# Fitting a nanobody to a DUF1579 domain-containing protein

The site on this DUF1579 domain-containing protein from Pseudomonadota posed a mixed chemical problem. Its strands and loops placed aromatic and aliphatic side chains among acidic and basic ones, so a binder had to cover greasy surface while accommodating both kinds of charge. All structures and binding effects described here were computed, and confirming them would take experiments.

Target sequence: MNVSMLKLAVSTSIAVSSHLAGATSVQTSPPIQEKHVLTVEDLNKLSFLIGRWSGNAPDGRTFYEEYSRPEPTLMRSQRYKDASFSEAVNGSTVALKDGKLISTWGEFTWVATSVEDGRVSFSPMNAPSSFSWRRVDTDTVEVTQNWTDEKGAAQSYALELKRVQ

Starting nanobody (VHH): EVQLQASGGGFVQPGGSLRLSCAASGALSSNYIMGWFRQAPGKEREFVSAIDSGAGGKHYYADSVKGRFTISRDNSKNTVYLQMNSLRAEDTATYYCAWIAVGLYRDFKRYWGQGTQVTVSS

The two are predicted to dock like this:
Amino acid sequence: MNVSMLKLAVSTSIAVSSHLAGATSVQTSPPIQEKHVLTVEDLNKLSFLIGRWSGNAPDGRTFYEEYSRPEPTLMRSQRYKDASFSEAVNGSTVALKDGKLISTWGEFTWVATSVEDGRVSFSPMNAPSSFSWRRVDTDTVEVTQNWTDEKGAAQSYALELKRVQ
Amino acid sequence: EVQLQASGGGFVQPGGSLRLSCAASGALSSNYIMGWFRQAPGKEREFVSAIDSGAGGKHYYADSVKGRFTISRDNSKNTVYLQMNSLRAEDTATYYCAWIAVGLYRDFKRYWGQGTQVTVSS
Repeated sequence: MNVSMLKLAVSTSIAVSSHLAGATSVQTSPPIQEKHVLTVEDLNKLSFLIGRWSGNAPDGRTFYEEYSRPEPTLMRSQRYKDASFSEAVNGSTVALKDGKLISTWGEFTWVATSVEDGRVSFSPMNAPSSFSWRRVDTDTVEVTQNWTDEKGAAQSYALELKRVQ
Repeated sequence: EVQLQASGGGFVQPGGSLRLSCAASGALSSNYIMGWFRQAPGKEREFVSAIDSGAGGKHYYADSVKGRFTISRDNSKNTVYLQMNSLRAEDTATYYCAWIAVGLYRDFKRYWGQGTQVTVSS
């Protein structure tokens, strides 16, 4: 979490539109209309991220992150200056809030749109791209980011986090 | 290397309207999000509204302003506008334009304007 740029998280609650009629129609909607109220069990599905990781940024720089679960409703990641994991420089959270999983990095927030074992996807509330985590195996996680460019073409960028000891 | 020029703030009575604008110049990337944050005295800066660089421009709004504020963009001028209708006392704040380059994996480069005051009071 970027405490130096403390921002009020945007509460992007999907308004509960509960009507008893039309019982089966809600499944035709985009992911945002998904009616699932998420719980701590859903946050548990991100546990494959717990631990220490390294990855390579697009500019070739190696980065280091540690994921932890300090509370039942909160997962935290911290970025470290180098492979010693001794000096944290910034971080992010995934928090269970009002039945949703909210990812926060600095002033940016995302809401989870799909939460499955080993695969979790987030849509931006105020950020330029969506992202997902996918467990490839015990020691490898794929991070994918997606956006639409100014010509309307779908764009994607992926990297791998490799577990370190 | 990105410069932002914002305008349109002022004093208005509750229920009134204001239109903010922000023009970006300099070394603009083709993938960005541009929009508005605000900060009231004694409070943290909060997100208001933004539009991304994609075709058609995806629009984002904080819950507190949905239905009252409308963001739009003039692509030919790299300018965004925030039409603020049905203003309330709680909308009183300094409004900051932001231009944010698409960063790949948590490395977003941020540029901020100087801020423009919006005061809603009778």

Residues were numbered sequentially along each chain, without an antibody numbering scheme. Each step tested a mutation in the parent, the best design up to that point.

## Leu104 to Thr

For the Leu104 to Thr variant, predicted affinity relative to the parent fell sharply. In the binder's CDR3 loop, leucine had rested against the target's Pro58, Trp147 and Tyr157. Threonine, shorter and more polar, probably covered this nonpolar patch poorly, though no reliable bound structure emerged to show it.

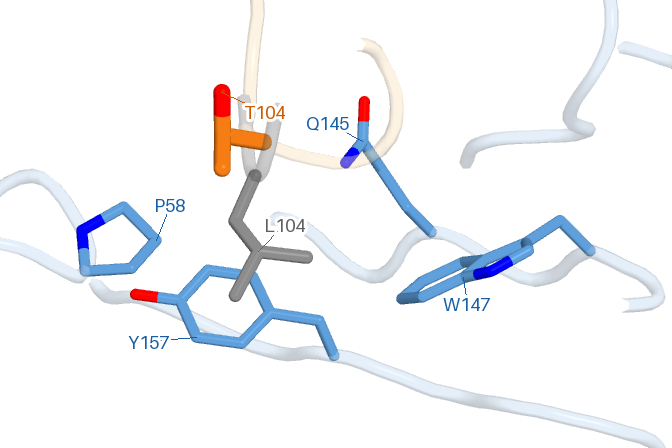
Leu104 to Thr, with the old side chain gray, the new one orange, and target Pro58, Gln145, Trp147 and Tyr157 blue. These views use one predicted model apiece and draw its polar contacts as dashes; the text goes by what most predictions agree on, which may be fewer bonds.

## Tyr105 to Arg

Tyr105 to Arg, compared with the parent, was predicted to reduce affinity greatly. This CDR3 tyrosine had touched target Phe63, Glu65, Val143 and Leu159 and hydrogen-bonded to Glu65 and Tyr67. The variant could not be placed with confidence. A long, positive side chain may have been ill suited to a partly greasy spot beside the target's Arg79.

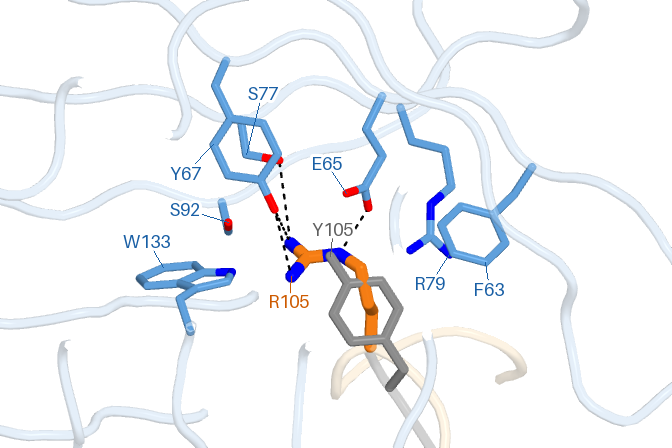
Tyr105 to Arg, near target Phe63, Glu65, Tyr67 and Arg79.

## Gly54 to His

Gly54 to His vs. the parent: much weaker predicted binding. The CDR2 glycine had only grazed target Thr148, Asp149 and Glu150. The histidine variant's placement was uncertain, but its ring may have been too bulky there.

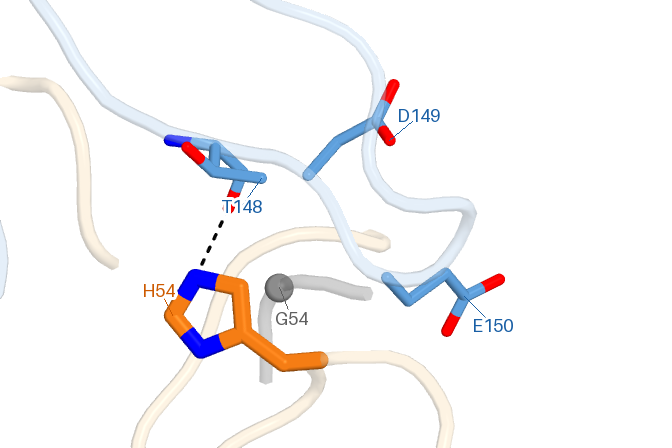
Gly54 to His, beside target Thr148, Asp149 and Glu150.

## Arg106 to Asp

For the Arg106 to Asp variant, modelled affinity fell. The CDR3 arginine had formed a salt bridge with target Glu65, hydrogen-bonded to Ser77 and Ser92, and lain against Trp105. Aspartate merely brushed Pro58 and Arg61 as the binder shifted, losing framework contacts with target Glu107 and Asn126. Reversing the charge beside Glu65 was the likely cause.

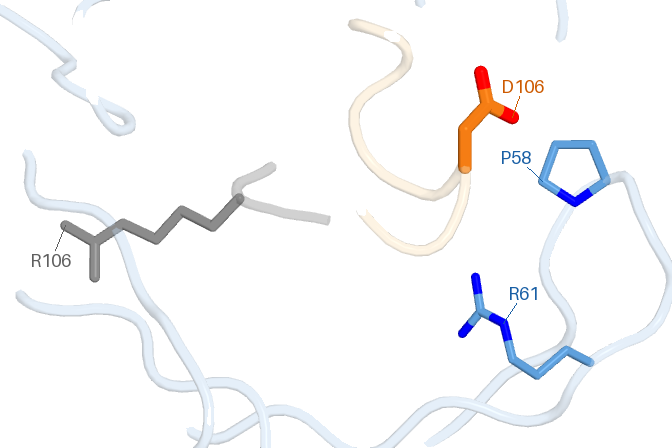
Arg106 to Asp, with the old binder overlaid on the new pose near target Pro58 and Arg61.

## Leu104 to Trp

Leu104 to Trp was predicted to enhance affinity, and the variant became the parent. Tryptophan kept leucine's contacts with target Pro58 and Tyr157, left Trp147, and reached Ala57, Phe63 and Leu159. Its broad ring system probably filled this hydrophobic patch more completely.

The binder also shifted. Its Val102 met target Trp147 and its Gly103 backbone bonded to Gln145, while its Asp107 lost a salt bridge to Arg61.

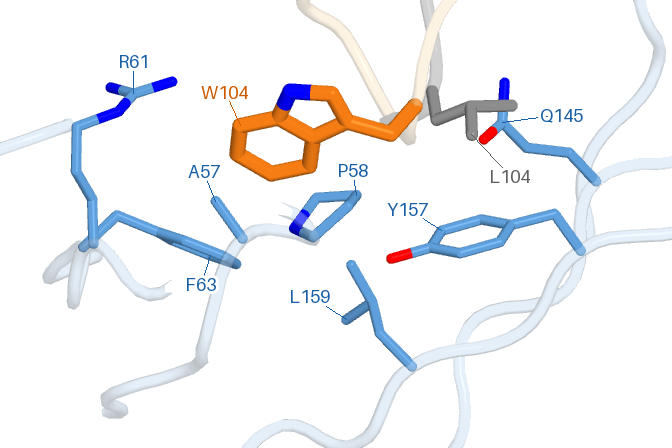
Leu104 to Trp, among target Ala57, Pro58, Phe63, Tyr157 and Leu159.

## Arg110 to Leu

Arg110 to Leu vs. the parent: far weaker in the prediction. This CDR3 arginine had lain against target Glu107 and Phe108, forming a salt bridge with the glutamate. Leucine could not supply that charge, which may explain why no dependable complex was found.

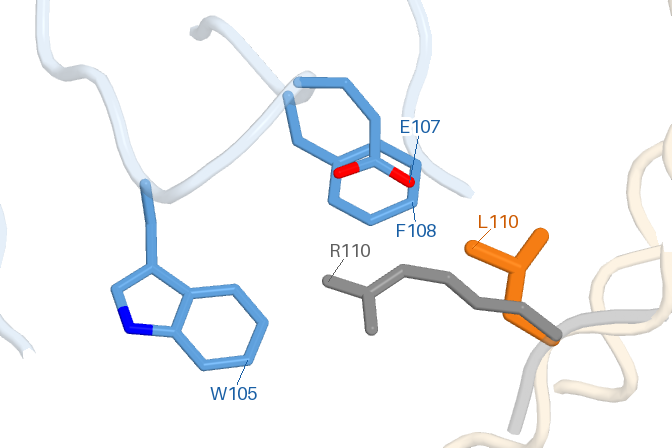
Arg110 to Leu, overlaid on the earlier pose near target Trp105, Glu107 and Phe108.

## Ser30 to Asn

For the Ser30 to Asn variant, predicted affinity stayed about level, so serine remained. In CDR1, asparagine made fuller contact with target Glu150, which serine had scarcely reached, while binder Arg106 lost its hydrogen bond to Ser77. Either small polar residue seemed acceptable.

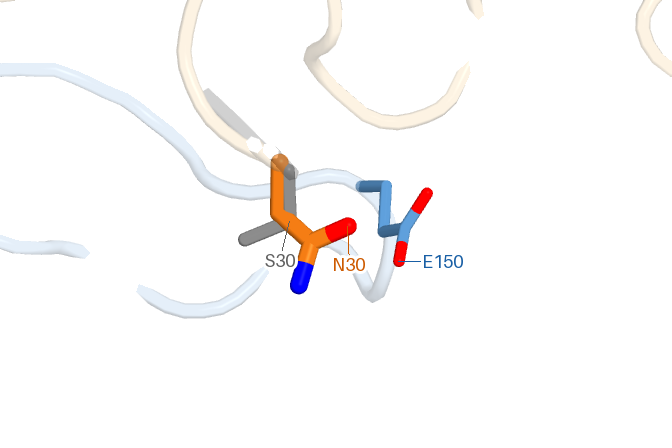
Ser30 to Asn, beside target Glu150.

## Asn31 to Arg

Asn31 to Arg was predicted to roughly preserve affinity and was not kept. Arginine retained this CDR1 position's contact with target Trp147 and added hydrogen bonds to Ser129 and Gln145. However, binder Ile100, Val102 and Gly103 lost contacts with Pro128, Trp147 and Gln145, respectively, so gains and losses may have cancelled.

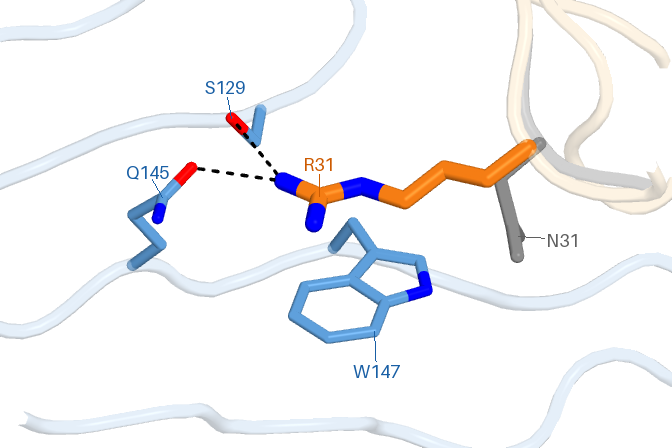
Asn31 to Arg, with the old binder overlaid on the new pose near target Ser129, Gln145 and Trp147.

## Ile33 to Leu

Ile33 to Leu vs. the parent: stronger predicted binding, making this the new parent. The CDR1 isoleucine had sat against target Ala127 and Pro128, and leucine added Asn126. Branching farther from the backbone perhaps suited this loop's shape.

Changes elsewhere may also have mattered. Binder Arg106 gained contact with target Trp110 and Phe131, while binder Tyr105 lost Phe63 and Glu65.

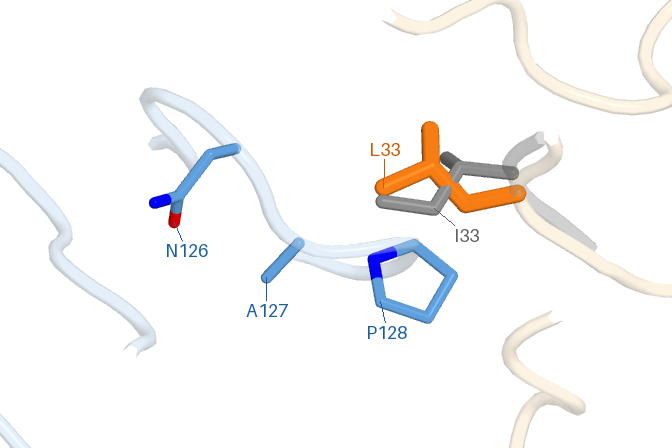
Ile33 to Leu, against target Asn126, Ala127 and Pro128.

## Tyr105 to His

For the Tyr105 to His variant, computed affinity stayed about level, and tyrosine was retained. Tyrosine's hydrogen bonds to target Tyr67 and Trp133 and its packing with Phe131 and Val143 gave way to a contact with Arg79. The backbone bond to Gln145 passed to binder Trp104.

The contacts did not explain why so much loss was tolerated. A largely neutral ring may have fitted where arginine, in an earlier parent, had not.

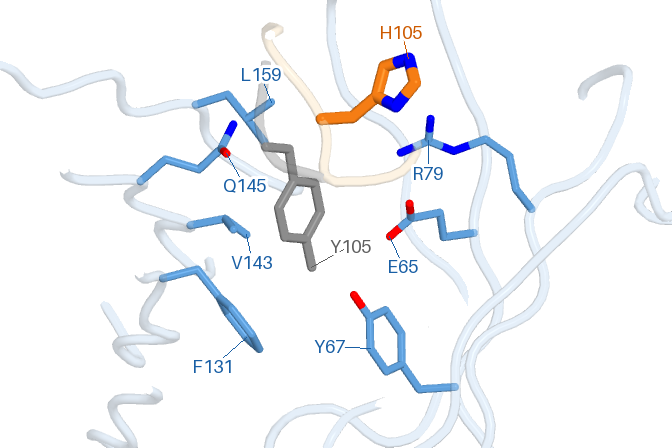
Tyr105 to His, near target Tyr67, Arg79, Phe131, Val143 and Gln145.

## Asp107 to Glu

Asp107 to Glu was predicted to leave affinity roughly unchanged, so aspartate stayed. Both acids at this CDR3 position formed a salt bridge with target Arg79. The binder shifted, apparently accommodating the longer side chain.

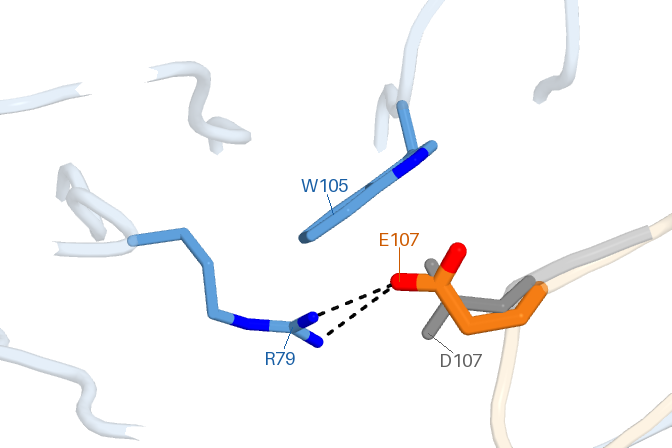
Asp107 to Glu, near target Arg79 and Trp105.

## Gly54 to Ser

Gly54 to Ser vs. the parent: stronger in the model, and carried forward. Serine settled against target Thr148, which glycine had hardly touched. Together with the histidine result, this suggested room for a small side chain only. The predicted gain came despite binder Arg106 approaching the like-charged target Arg79.

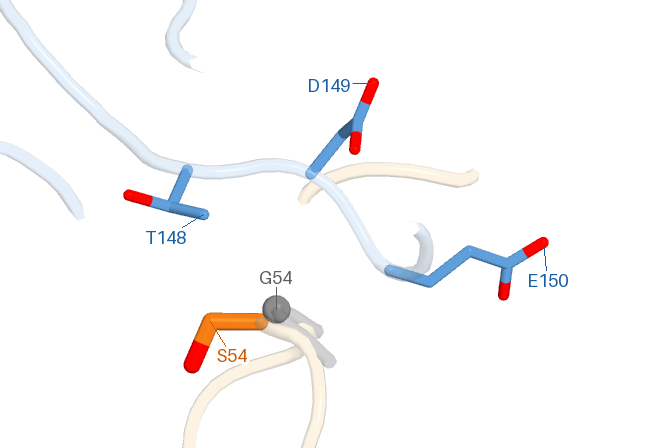
Gly54 to Ser, beside target Thr148, Asp149 and Glu150.

## Ala55 to Ile

For the Ala55 to Ile variant, predicted affinity fell. Isoleucine kept this CDR2 position's backbone hydrogen bond with target Asp149 and added contact with Lys151 and Gly152. The contacts offered no clear explanation, although a bulky hydrophobic group may have been a poor match for this polar turn.

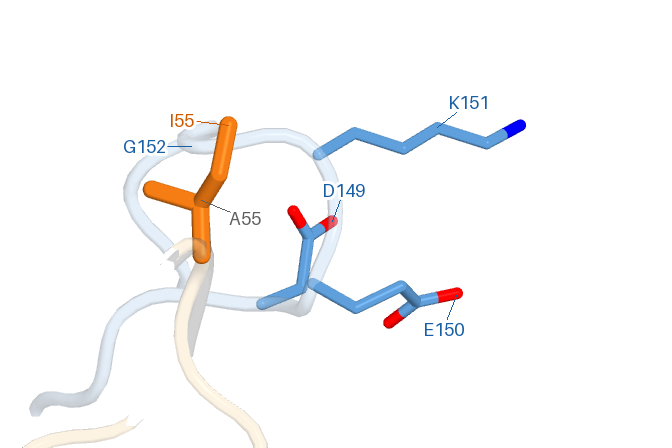
Ala55 to Ile, beside target Asp149, Glu150, Lys151 and Gly152.

## Trp104 to Ser

Trp104 to Ser was predicted to reduce affinity severely. Of tryptophan's partners on the target, serine kept only Ala57, and the neighboring binder Val102 and Gly103 lost their hold on Trp147 and Gln145. As with threonine, a small polar group probably left the hydrophobic patch unfilled.

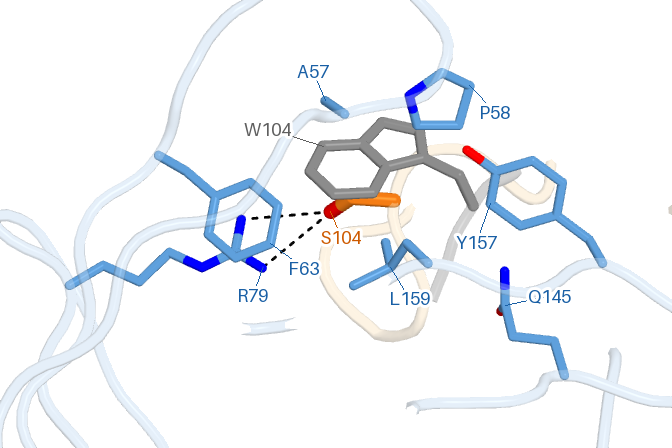
Trp104 to Ser, among target Ala57, Pro58, Phe63, Tyr157 and Leu159.

## Trp104 to Tyr

Trp104 to Tyr vs. the parent: weaker predicted binding. Tyrosine held on to target Pro58 and Tyr157 but missed Ala57, Phe63 and Leu159. The loss was milder than with serine, suggesting that a smaller aromatic ring could partly stand in for tryptophan.

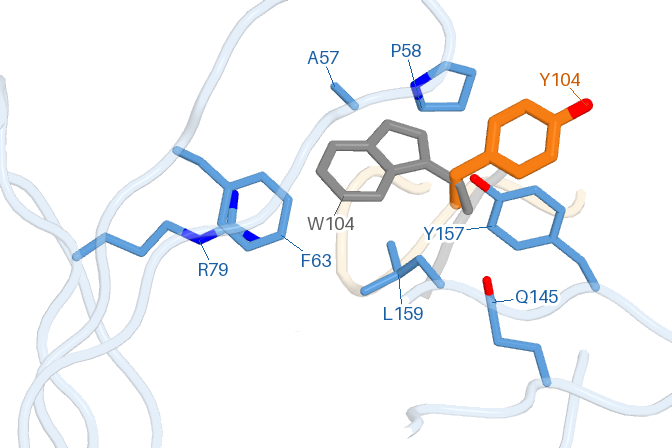
Trp104 to Tyr, among target Ala57, Pro58, Phe63, Tyr157 and Leu159.

## Trp104 to Leu

For the Trp104 to Leu variant, which restored the starting residue, predicted affinity fell steeply. Leucine reached all of tryptophan's target partners except Phe63, while binder Asp107 lost its salt bridge to Arg79. Leucine touched more of the patch than tyrosine yet fared worse, so a broad aromatic surface probably mattered beyond simple reach.

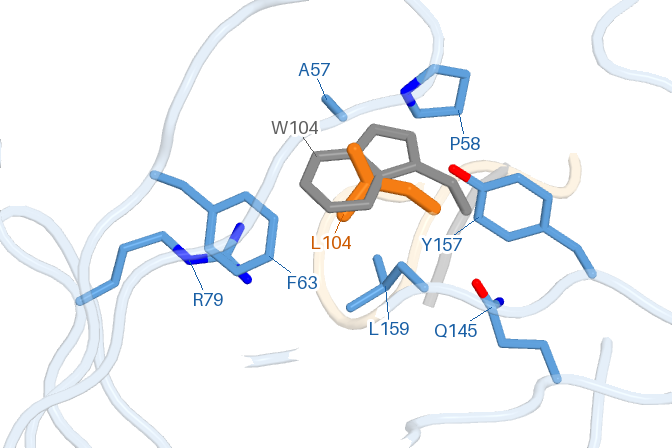
Trp104 to Leu, near target Ala57, Pro58, Phe63, Arg79, Tyr157 and Leu159.

## Val102 to Pro

Val102 to Pro was predicted to reduce affinity greatly. This CDR3 valine had touched target Pro128 and Trp147, whereas proline kept only Pro128. Binder Gly103 also lost its bond to Gln145, suggesting that proline's constrained backbone had distorted the loop.

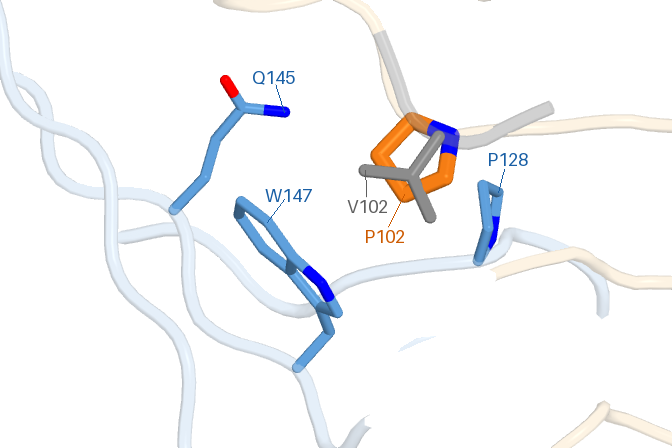
Val102 to Pro, near target Pro128, Gln145 and Trp147.

## Gly103 to Leu

Gly103 to Leu vs. the parent: much weaker computed binding. Glycine's backbone had hydrogen-bonded to target Gln145, but leucine made no lasting contact, and binder Ile100 and Val102 lost Pro128 and Trp147. This stretch of CDR3 may have needed glycine's small size or backbone freedom.

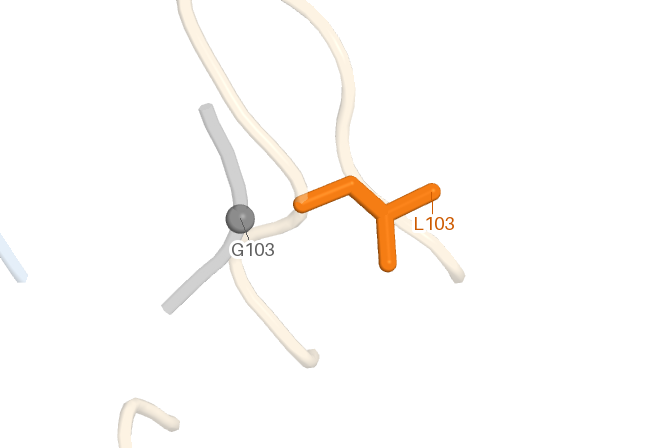
Gly103 to Leu, with no target residue near enough to be drawn.

## The resulting design

The best design combined Leu104 to Trp, Ile33 to Leu and Gly54 to Ser. It was predicted to bind far more strongly than the starting nanobody, with a confidently modelled interface.

Final sequence: EVQLQASGGGFVQPGGSLRLSCAASGALSSNYLMGWFRQAPGKEREFVSAIDSSAGGKHYYADSVKGRFTISRDNSKNTVYLQMNSLRAEDTATYYCAWIAVGWYRDFKRYWGQGTQVTVSS

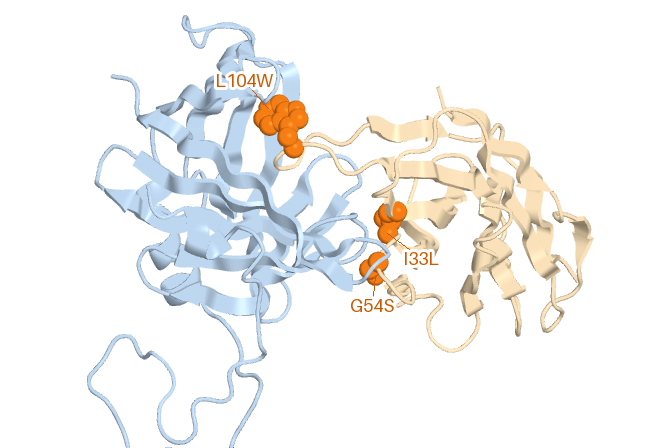
The final complex, with the target pale blue, the binder pale orange and the mutated side chains as orange spheres.

## What this target wanted from a binder

The predictions favored an interface carried mainly by CDR3. They preferred tryptophan at binder position 104, spanning target Ala57, Pro58, Phe63, Tyr157 and Leu159. Just before it, they favored valine at 102 against Pro128 and Trp147, and glycine at 103 bonding to Gln145. Position 105 accepted either a tyrosine or a histidine ring.

The favored charges complemented the target's, with binder Arg106 facing Glu65, binder Arg110 facing Glu107, and either acid at 107 facing Arg79. Outside CDR3, the predictions preferred leucine at 33 against the target's Asn126 to Pro128 loop, and small residues, serine at 54 and alanine at 55, beside Thr148 and Asp149. Binder positions 30 and 31 tolerated the polar replacements tried.

The predictions disfavored smaller residues at 104, proline at 102, bulk at 54, 55 or 103, arginine at 105, and removing the positive charge at 106 or 110.